Q: How does a binder cover exposed leucine, valine and phenylalanine side chains while also satisfying the arginines around them? This site, on a response regulator transcription factor from Noviherbaspirillum, poses that problem for a 67-residue minibinder.

Target: MQSDSDIKRVLIVEDHALVAFALQQLIHRMDRGIVTTTCDCASSAMTAIESDVAWHRVFLAPDIPGADGLSLARRFCLLGLADRCVLLARSGNPSWIHEARISGMLGYLLCTAPLADFTSDLHAVIEGRPVFAAPDVRPAPIRLTPRQEEILLLLREGVASKQIAARLHISEGTVNNHVATLIRLFGASNRAQAVSKAVALGYLQWRSY

Starting binder: MKREDRSIALNAFYFIIEVYKKNPDELTEEDFEKLVKLFREYLKKQGEDYSEKEVKKMIKNLLKEKQ

Predicted complex (target, then binder):
């Protein structure tokens, strides 16, 4: 019989119960000796990480109750767990994939992948082999000037060109020229669509830090 | 936001179904009952209030489908 110190323990931090259950089932089928623990919020995850348990792997969903984006993953990396951490994400967010890589995380898996691909990738990370999903395809990075960034933020807030001009101490004509440039840079048909595309591509601030 | 999360949970449900269609003898009664409970809770959050019996029937039918 294995001692408690020899048992592989895996933490699953995921607030979607069906996703957590599916992952438990897949892991148990790969290795019946693995003991899984699930947490559905940041506070219970921190309690588990702060315990005496030596986690073999930690699977983390972004955006769980008590933690936005990668904030919980960043805390686990600061605690020295990066090489055991695997993100479970719904999409290939390029900035999240980049951050996971440079932080030394073990992997970034897509919950939306076909079962066979996900199972193969899961097996690899359980064994300690790094796996990172490819980023979602997007156009080349758009370069924005500081002024264009300011205007883009005010457009997201619904501020009219006249009020933007007043706030930034420039002419309304100058604001309209910047808006036209932003529409062109994002390949949009109008200012609302430019804002929408800028959010989708990560040019507008999320509360992700 | 909740609506986008709907597809993640549903995809996970079909992962479980796909696994146990290939390996039906590996589905314990305990895991089956947990799957029924979790899927019923998922459906209720989507505004669909099925009885436990109805959800069991849905899952049994899915496990028997040829796909």
């Amino acid at each position: 019989m294995q001692s408690d110190s020899d048992i592989k323990r895996v933490l699953i931090v995921e607030d979607h119960a069906l996703v957590a259950f599916a992952l438990q089932q897949l892991i148990h089928r790969m290795d019946r000796g693995i003991v899984t623990t699930t947490c559905d919020c940041a506070s219970s995850a921190m309690t588990a990480i702060e315990s005496d348990v030596a986690w073999h792997r930690v699977f983390l969903a972004p955006d769980i109750p008590g933690a936005d984006g990668l904030s919980l993953a960043r805390r686990f990396c600061l605690l020295g767990l990066a090489d055991r951490c695997v993100l479970l994400a719904r999409s290939g967010n390029p900035s999240w994939i980049h951050e996971a890589r440079i932080s030394g995380m073990l992997g970034y898996l897509l919950c939306t992948a076909p079962l066979a691909d996900f199972t193969s990738d899961l097996h690899a990370v359980i064994e300690g082999r790094p796996v990172f999903a490819a980023p979602d395809v997007r156009p080349a990075p758009i370069r924005l000037t500081p002024r264009q960034e300011e205007i883009l933020l005010l457009l997201r807030e619904g501020v009219a060109s006249k009020q933007i001009a007043a706030r930034l101490h420039i002419s309304e004509g100058t604001v309209n020229n910047h808006v036209a440039t932003l529409i062109r840079l994002f390949g949009a048909s109008n200012r609302a669509q430019a804002v929408s595309k800028a959010v989708a591509l990560g040019y507008l601030q999320w509360r992700s830090y | 936001m909740k609506r986008e999360d709907r597809s993640i949970a549903l995809n996970a449900f079909y992962f479980i179904i796909e696994v146990y269609k290939k390996n039906p003898d590996e589905l314990t009664e305990e895991d089956f009952e947990k799957l029924v409970k979790l899927f019923r809770e998922y459906l209720k959050k989507q505004g669909e209030d099925y009885s436990e019996k109805e959800v069991k029937k849905m899952i049994k039918n899915l496990l028997k489908e040829k796909q």

A: In general, it needs nonpolar side chains that fit the patch, bordered by acids and hydrogen-bonding groups. All structures and binding outcomes here are computed predictions, not measurements. Each step mutates the template, the best binder so far.

Q: Is A9->N + N23->Y expected to keep, gain or lose binding?

A: Likely to lose a great deal. Position 9, in helix 1, adds target H16 to its contact with target L18, while loop position 23 stays against target R29. The binder shifts, parting its F13 from target L18 and its V19 from target R29. Neither mutation can be blamed from this step alone.

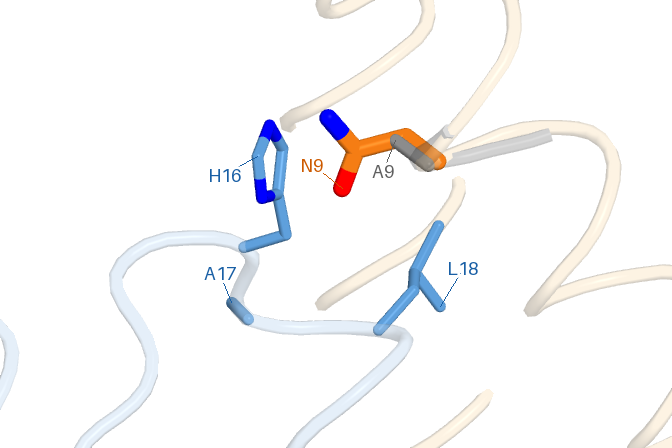
A9->N beside target H16, A17 and L18, with the old side chain gray, the new one orange and target residues blue. Each close-up shows one of several predicted models, with close polar atoms joined by dashes; the description keeps to bonds found in a majority of the models.

Q: Does F13->V weaken the interaction?

A: Yes, it is predicted to. The smaller helix 1 side chain still meets target L18, but the binder moves and its L35 leaves target F21. The ring may help seat the helices.

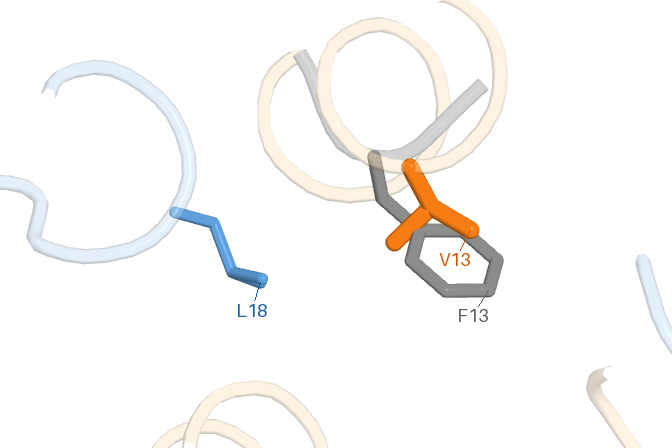
F13->V beside target L18.

Q: Tell me plainly whether K2->S + N11->H + N23->F helps or harms binding.

A: It harms predicted binding. Position 2 has no lasting contact either way. Binder H11 keeps the hydrogen bond to the target's C111 backbone and adds target T112, while F23 stays on target R29. The pose moves, but these contacts do not explain the loss.

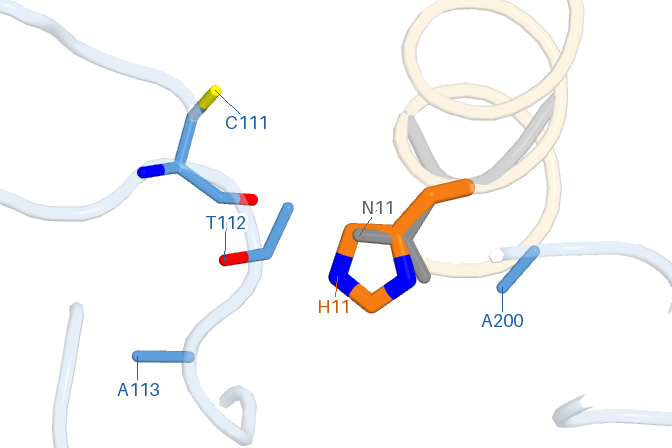
N11->H with target C111, T112, A113 and A200.

Q: True or false: E18->T would cost some binding.

A: True, and the predicted loss is large. In helix 1, E18 lies against target L115, whereas the variant cannot be placed reliably. Short, branched threonine may reach less far and suit the helix less well.

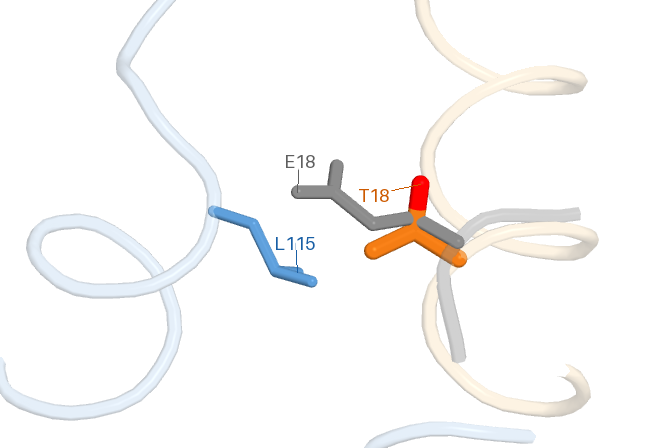
E18->T beside target L115.

Q: Is K34->W likely to make the binder stickier?

A: No, likely far less sticky, with no dependable pose. In helix 2, K34 rests on target F21, where a rigid indole may not fit as a flexible chain does.

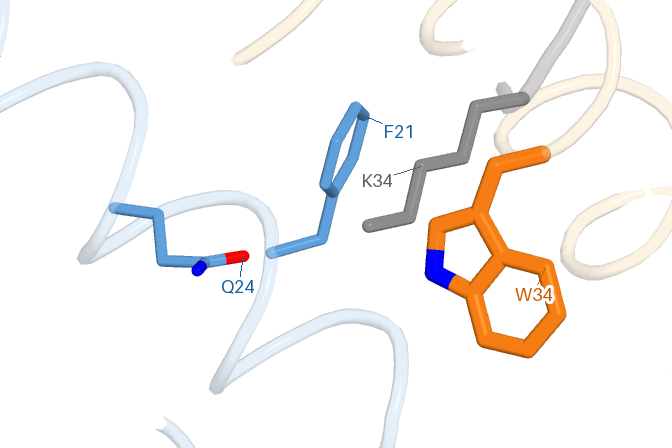
K34->W with target F21 and Q24.

Q: Should D31->N keep, gain or lose binding?

A: Likely to keep it, so the template stands. Both side chains only graze target F21 and Q25 from helix 2, suggesting that this charge contributes little.

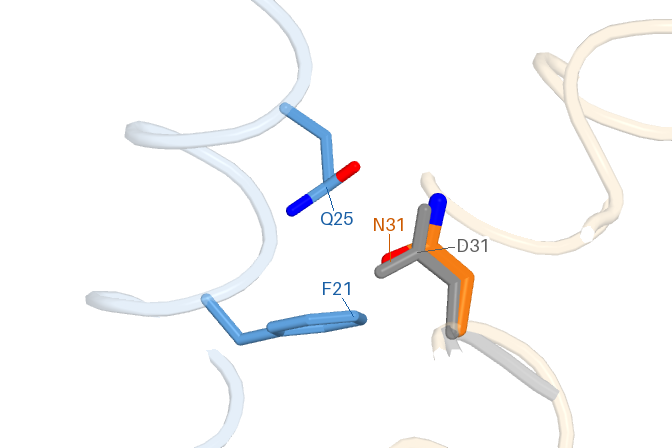
D31->N with target F21 and Q25.

Q: Does I8->L + Y42->F weaken the interaction?

A: No, the modelled interaction is essentially unaffected, and neither is adopted. Position 8 in helix 1 still nestles against target V19, R90 and C111. Position 42 in helix 2 still meets target L18, apparently without needing its hydroxyl.

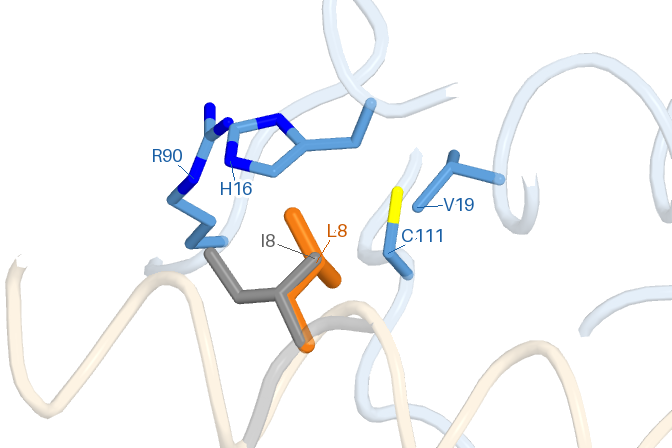
I8->L among target H16, V19, R90 and C111.

Q: Does A9->N alone help or harm?

A: It helps predicted binding and enters the template. Asparagine retains alanine's contact with target L18 and adds a hydrogen bond to target H16, the probable source of the gain. This implicates N23->Y in the first step's loss, at least in that setting.

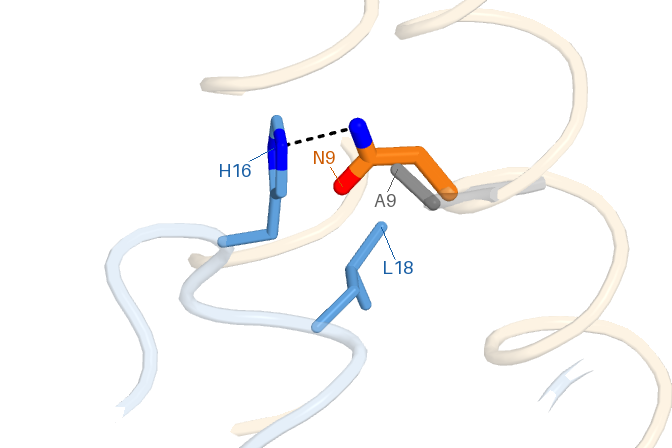
A9->N with target H16 and L18.

Q: True or false: E26->D + F39->Y + Y42->R would cost binding.

A: True, a large loss is predicted, with no trustworthy pose. In the template, loop residue E26 forms a salt bridge with target R29, while F39 skims target L18 and Y42 leans on it. Shortening the acid or placing a charge beside leucine could each be costly.

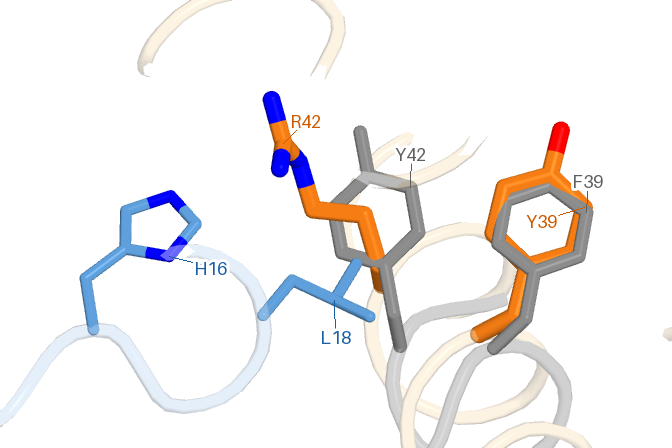
Y42->R and F39->Y with target H16 and L18.

Q: Is F15->M + N23->Y likely to make it stickier?

A: Yes, likely stickier, and both join the template. In helix 1, M15 keeps target L115 and F118 but gives up P114. Binder Y23 lies against target R29, which asparagine only brushed. The binder shifts, bringing its L10 onto target R143 and its V19 onto target L26. Only F15->M separates this design from the first step's, so flexible methionine may allow a pose that accommodates the tyrosine.

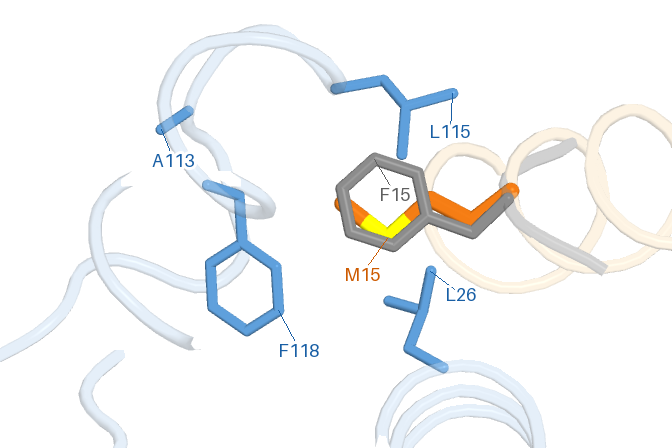
F15->M with target L26, A113, L115 and F118.

Q: Is L27->F expected to keep, gain or lose binding?

A: Likely to keep it, leaving the template unchanged. This loop leucine has no stable target contact, and phenylalanine scarcely reaches target R29.

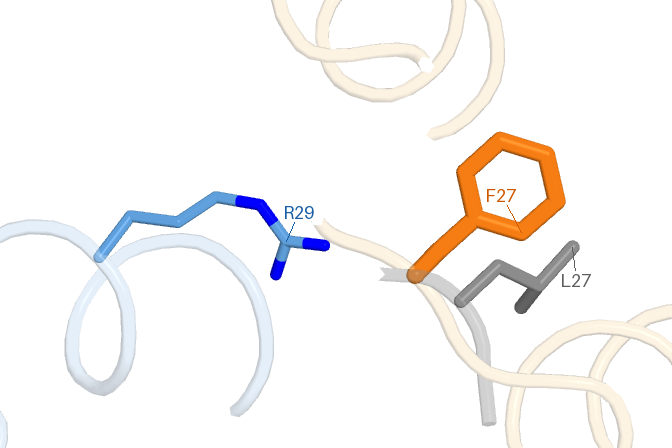
L27->F near target R29.

Q: Does D5->N + E26->W + L35->F weaken the interaction?

A: Yes, in the prediction. Position 5 in helix 1 loses its salt bridge to target R90 and hydrogen bond to target H16. Position 26 trades salt bridges with target R29 and R32 for simple contact with R29. Binder F35 touches target L18 as well as F21. The lost charge pairing is a plausible cause, though no mutation is isolated.

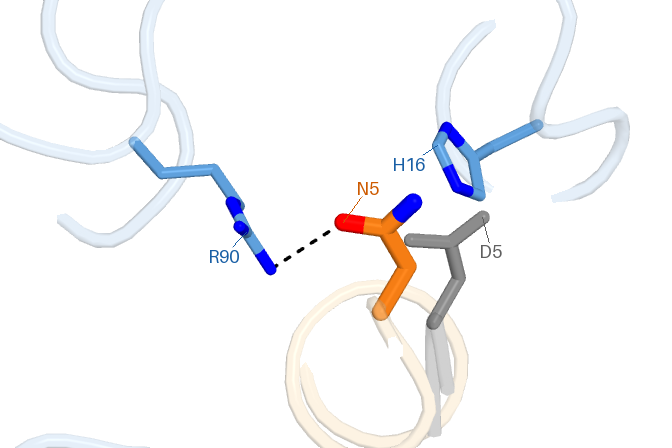
D5->N with target H16 and R90.

Q: Tell me whether I8->L + V19->L + Y20->M helps or harms.

A: Neither, really, by prediction, so the template stays. Binder L8 keeps the same neighbors, and L19 adds target Q25 to target L26 and R29. Binder M20 loses tyrosine's hydrogen bond to target Q25, but binder D31 picks one up, perhaps compensating.

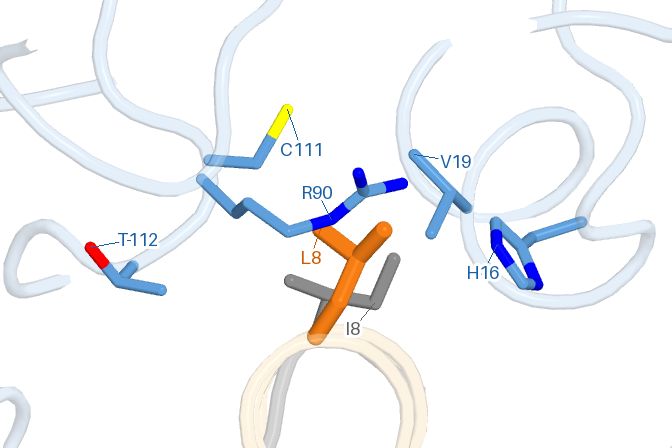
I8->L with target H16, V19, R90, C111 and T112.

Q: True or false: K2->T + R3->L + D31->E would cost binding.

A: False; it is predicted to gain binding and becomes the template. Position 2 stays uninvolved, while L3 newly grazes target R184 and L185. Position 31 moves from target F21 to Q25 and forms a salt bridge with target R29. Glutamate's longer reach may explain the gain, but the mutations are not separated.

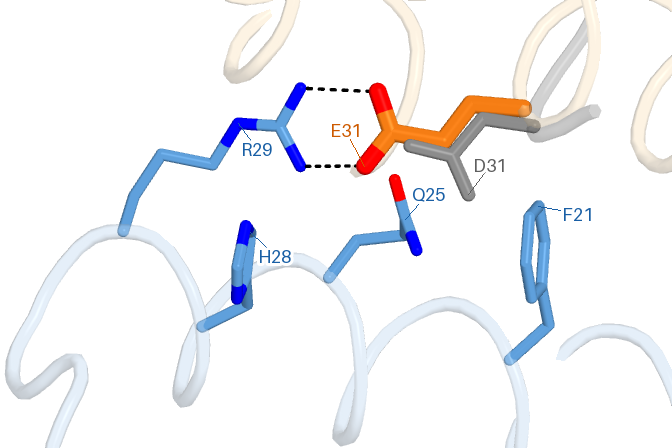
D31->E with target F21, Q25, H28 and R29.

Q: Is E4->D + L10->Q + A12->V likely to make it stickier?

A: No, likely much less sticky, and its placement is uncertain. In the template's helix 1, E4 contacts target R90, L10 lies along target R143 to T145, and A12 faces target L18 and V19. Valine may crowd that spot, or glutamine may replace leucine's packing poorly.

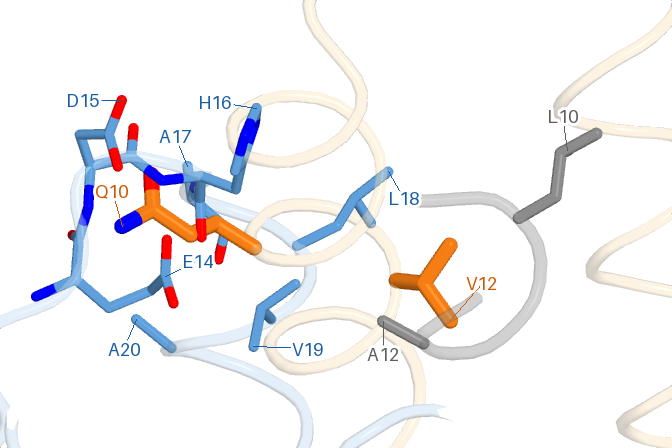
L10->Q and A12->V with target residues E14 through A20.

Q: Should Y14->L + Y20->H + L35->E keep, gain or lose binding?

A: Likely to lose heavily, with no credible pose. Binder Y14 rests on target R143 and hydrogen-bonds to the target's L144 backbone, Y20 bonds to target Q25, and L35 covers target F21. Leucine lacks tyrosine's hydroxyl, and an acid probably suits that phenyl ring poorly, but the blame cannot be divided.

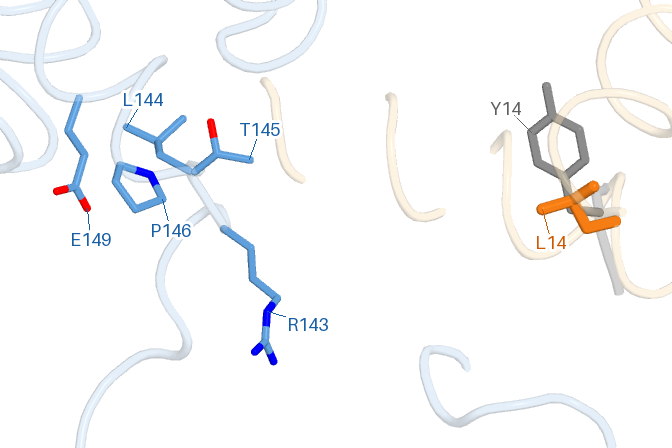
Y14->L with target R143, L144, T145, P146 and E149.

Q: Does I8->L + N11->H + K34->Q weaken the interaction?

A: No, the predicted interaction tightens, and all are kept. Binder L8 adds target V19, and Q34 stays on target F21. Position 11 exchanges a hydrogen bond to target R143 for bonds to the target backbone at T112 and A113, also touching target A140. That may drive the gain, but N11->H also appears in an earlier losing combination, so context probably matters.

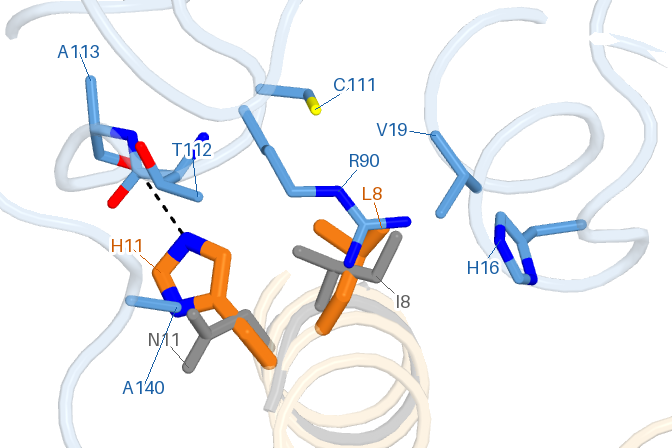
N11->H and I8->L with target H16, V19, R90, C111, T112, A113 and A140.

Q: Which design is best overall?

A: This last template, which has a confidently modelled interface and is predicted to bind far better than the start. It carries K2->T + R3->L + I8->L + A9->N + N11->H + F15->M + N23->Y + D31->E + K34->Q.

Final binder: MTLEDRSLNLHAFYMIIEVYKKYPDELTEEEFEQLVKLFREYLKKQGEDYSEKEVKKMIKNLLKEKQ

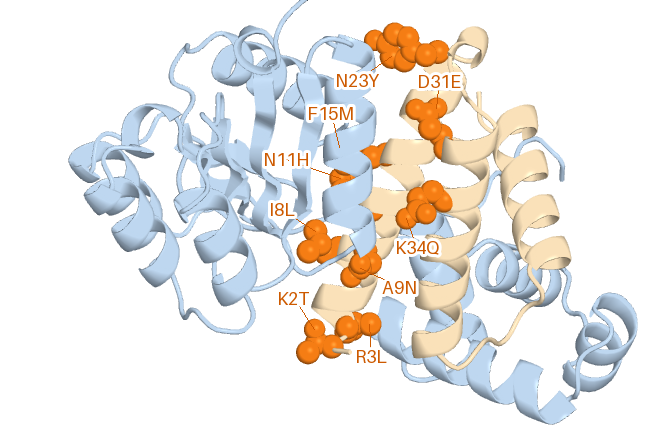
The final complex, with the target pale blue, the binder pale orange and side chains that differ from the start as orange spheres.

Q: What does this target want from a binder?

A: The predictions favor a closely fitted nonpolar center. Helix 1 sets L8, small A12, aromatic F13 and I16 against the target's L18, V19, F21 and A22 patch, with flexible M15 on target L115 and F118. Helix 2 adds L35, L38 and a ring at 42 over target L18 and F21.

Around that center, they favor acids that reach arginines: binder D5 to target R90, E18 to target R143, E26 to target R32 and E31 to target R29. They also favor hydrogen bonds from binder N9 to target H16, from Y20 to target Q25, and from H11 and Y14 to the target backbone.

They disfavor valine at binder position 13, threonine at 18, tryptophan at 34, and Y23 alongside N9 while F15 remains. Less certainly, since these mutations come in groups, they warn against removing the acids at 5 and 26, enlarging A12, or placing charges at 35 and 42.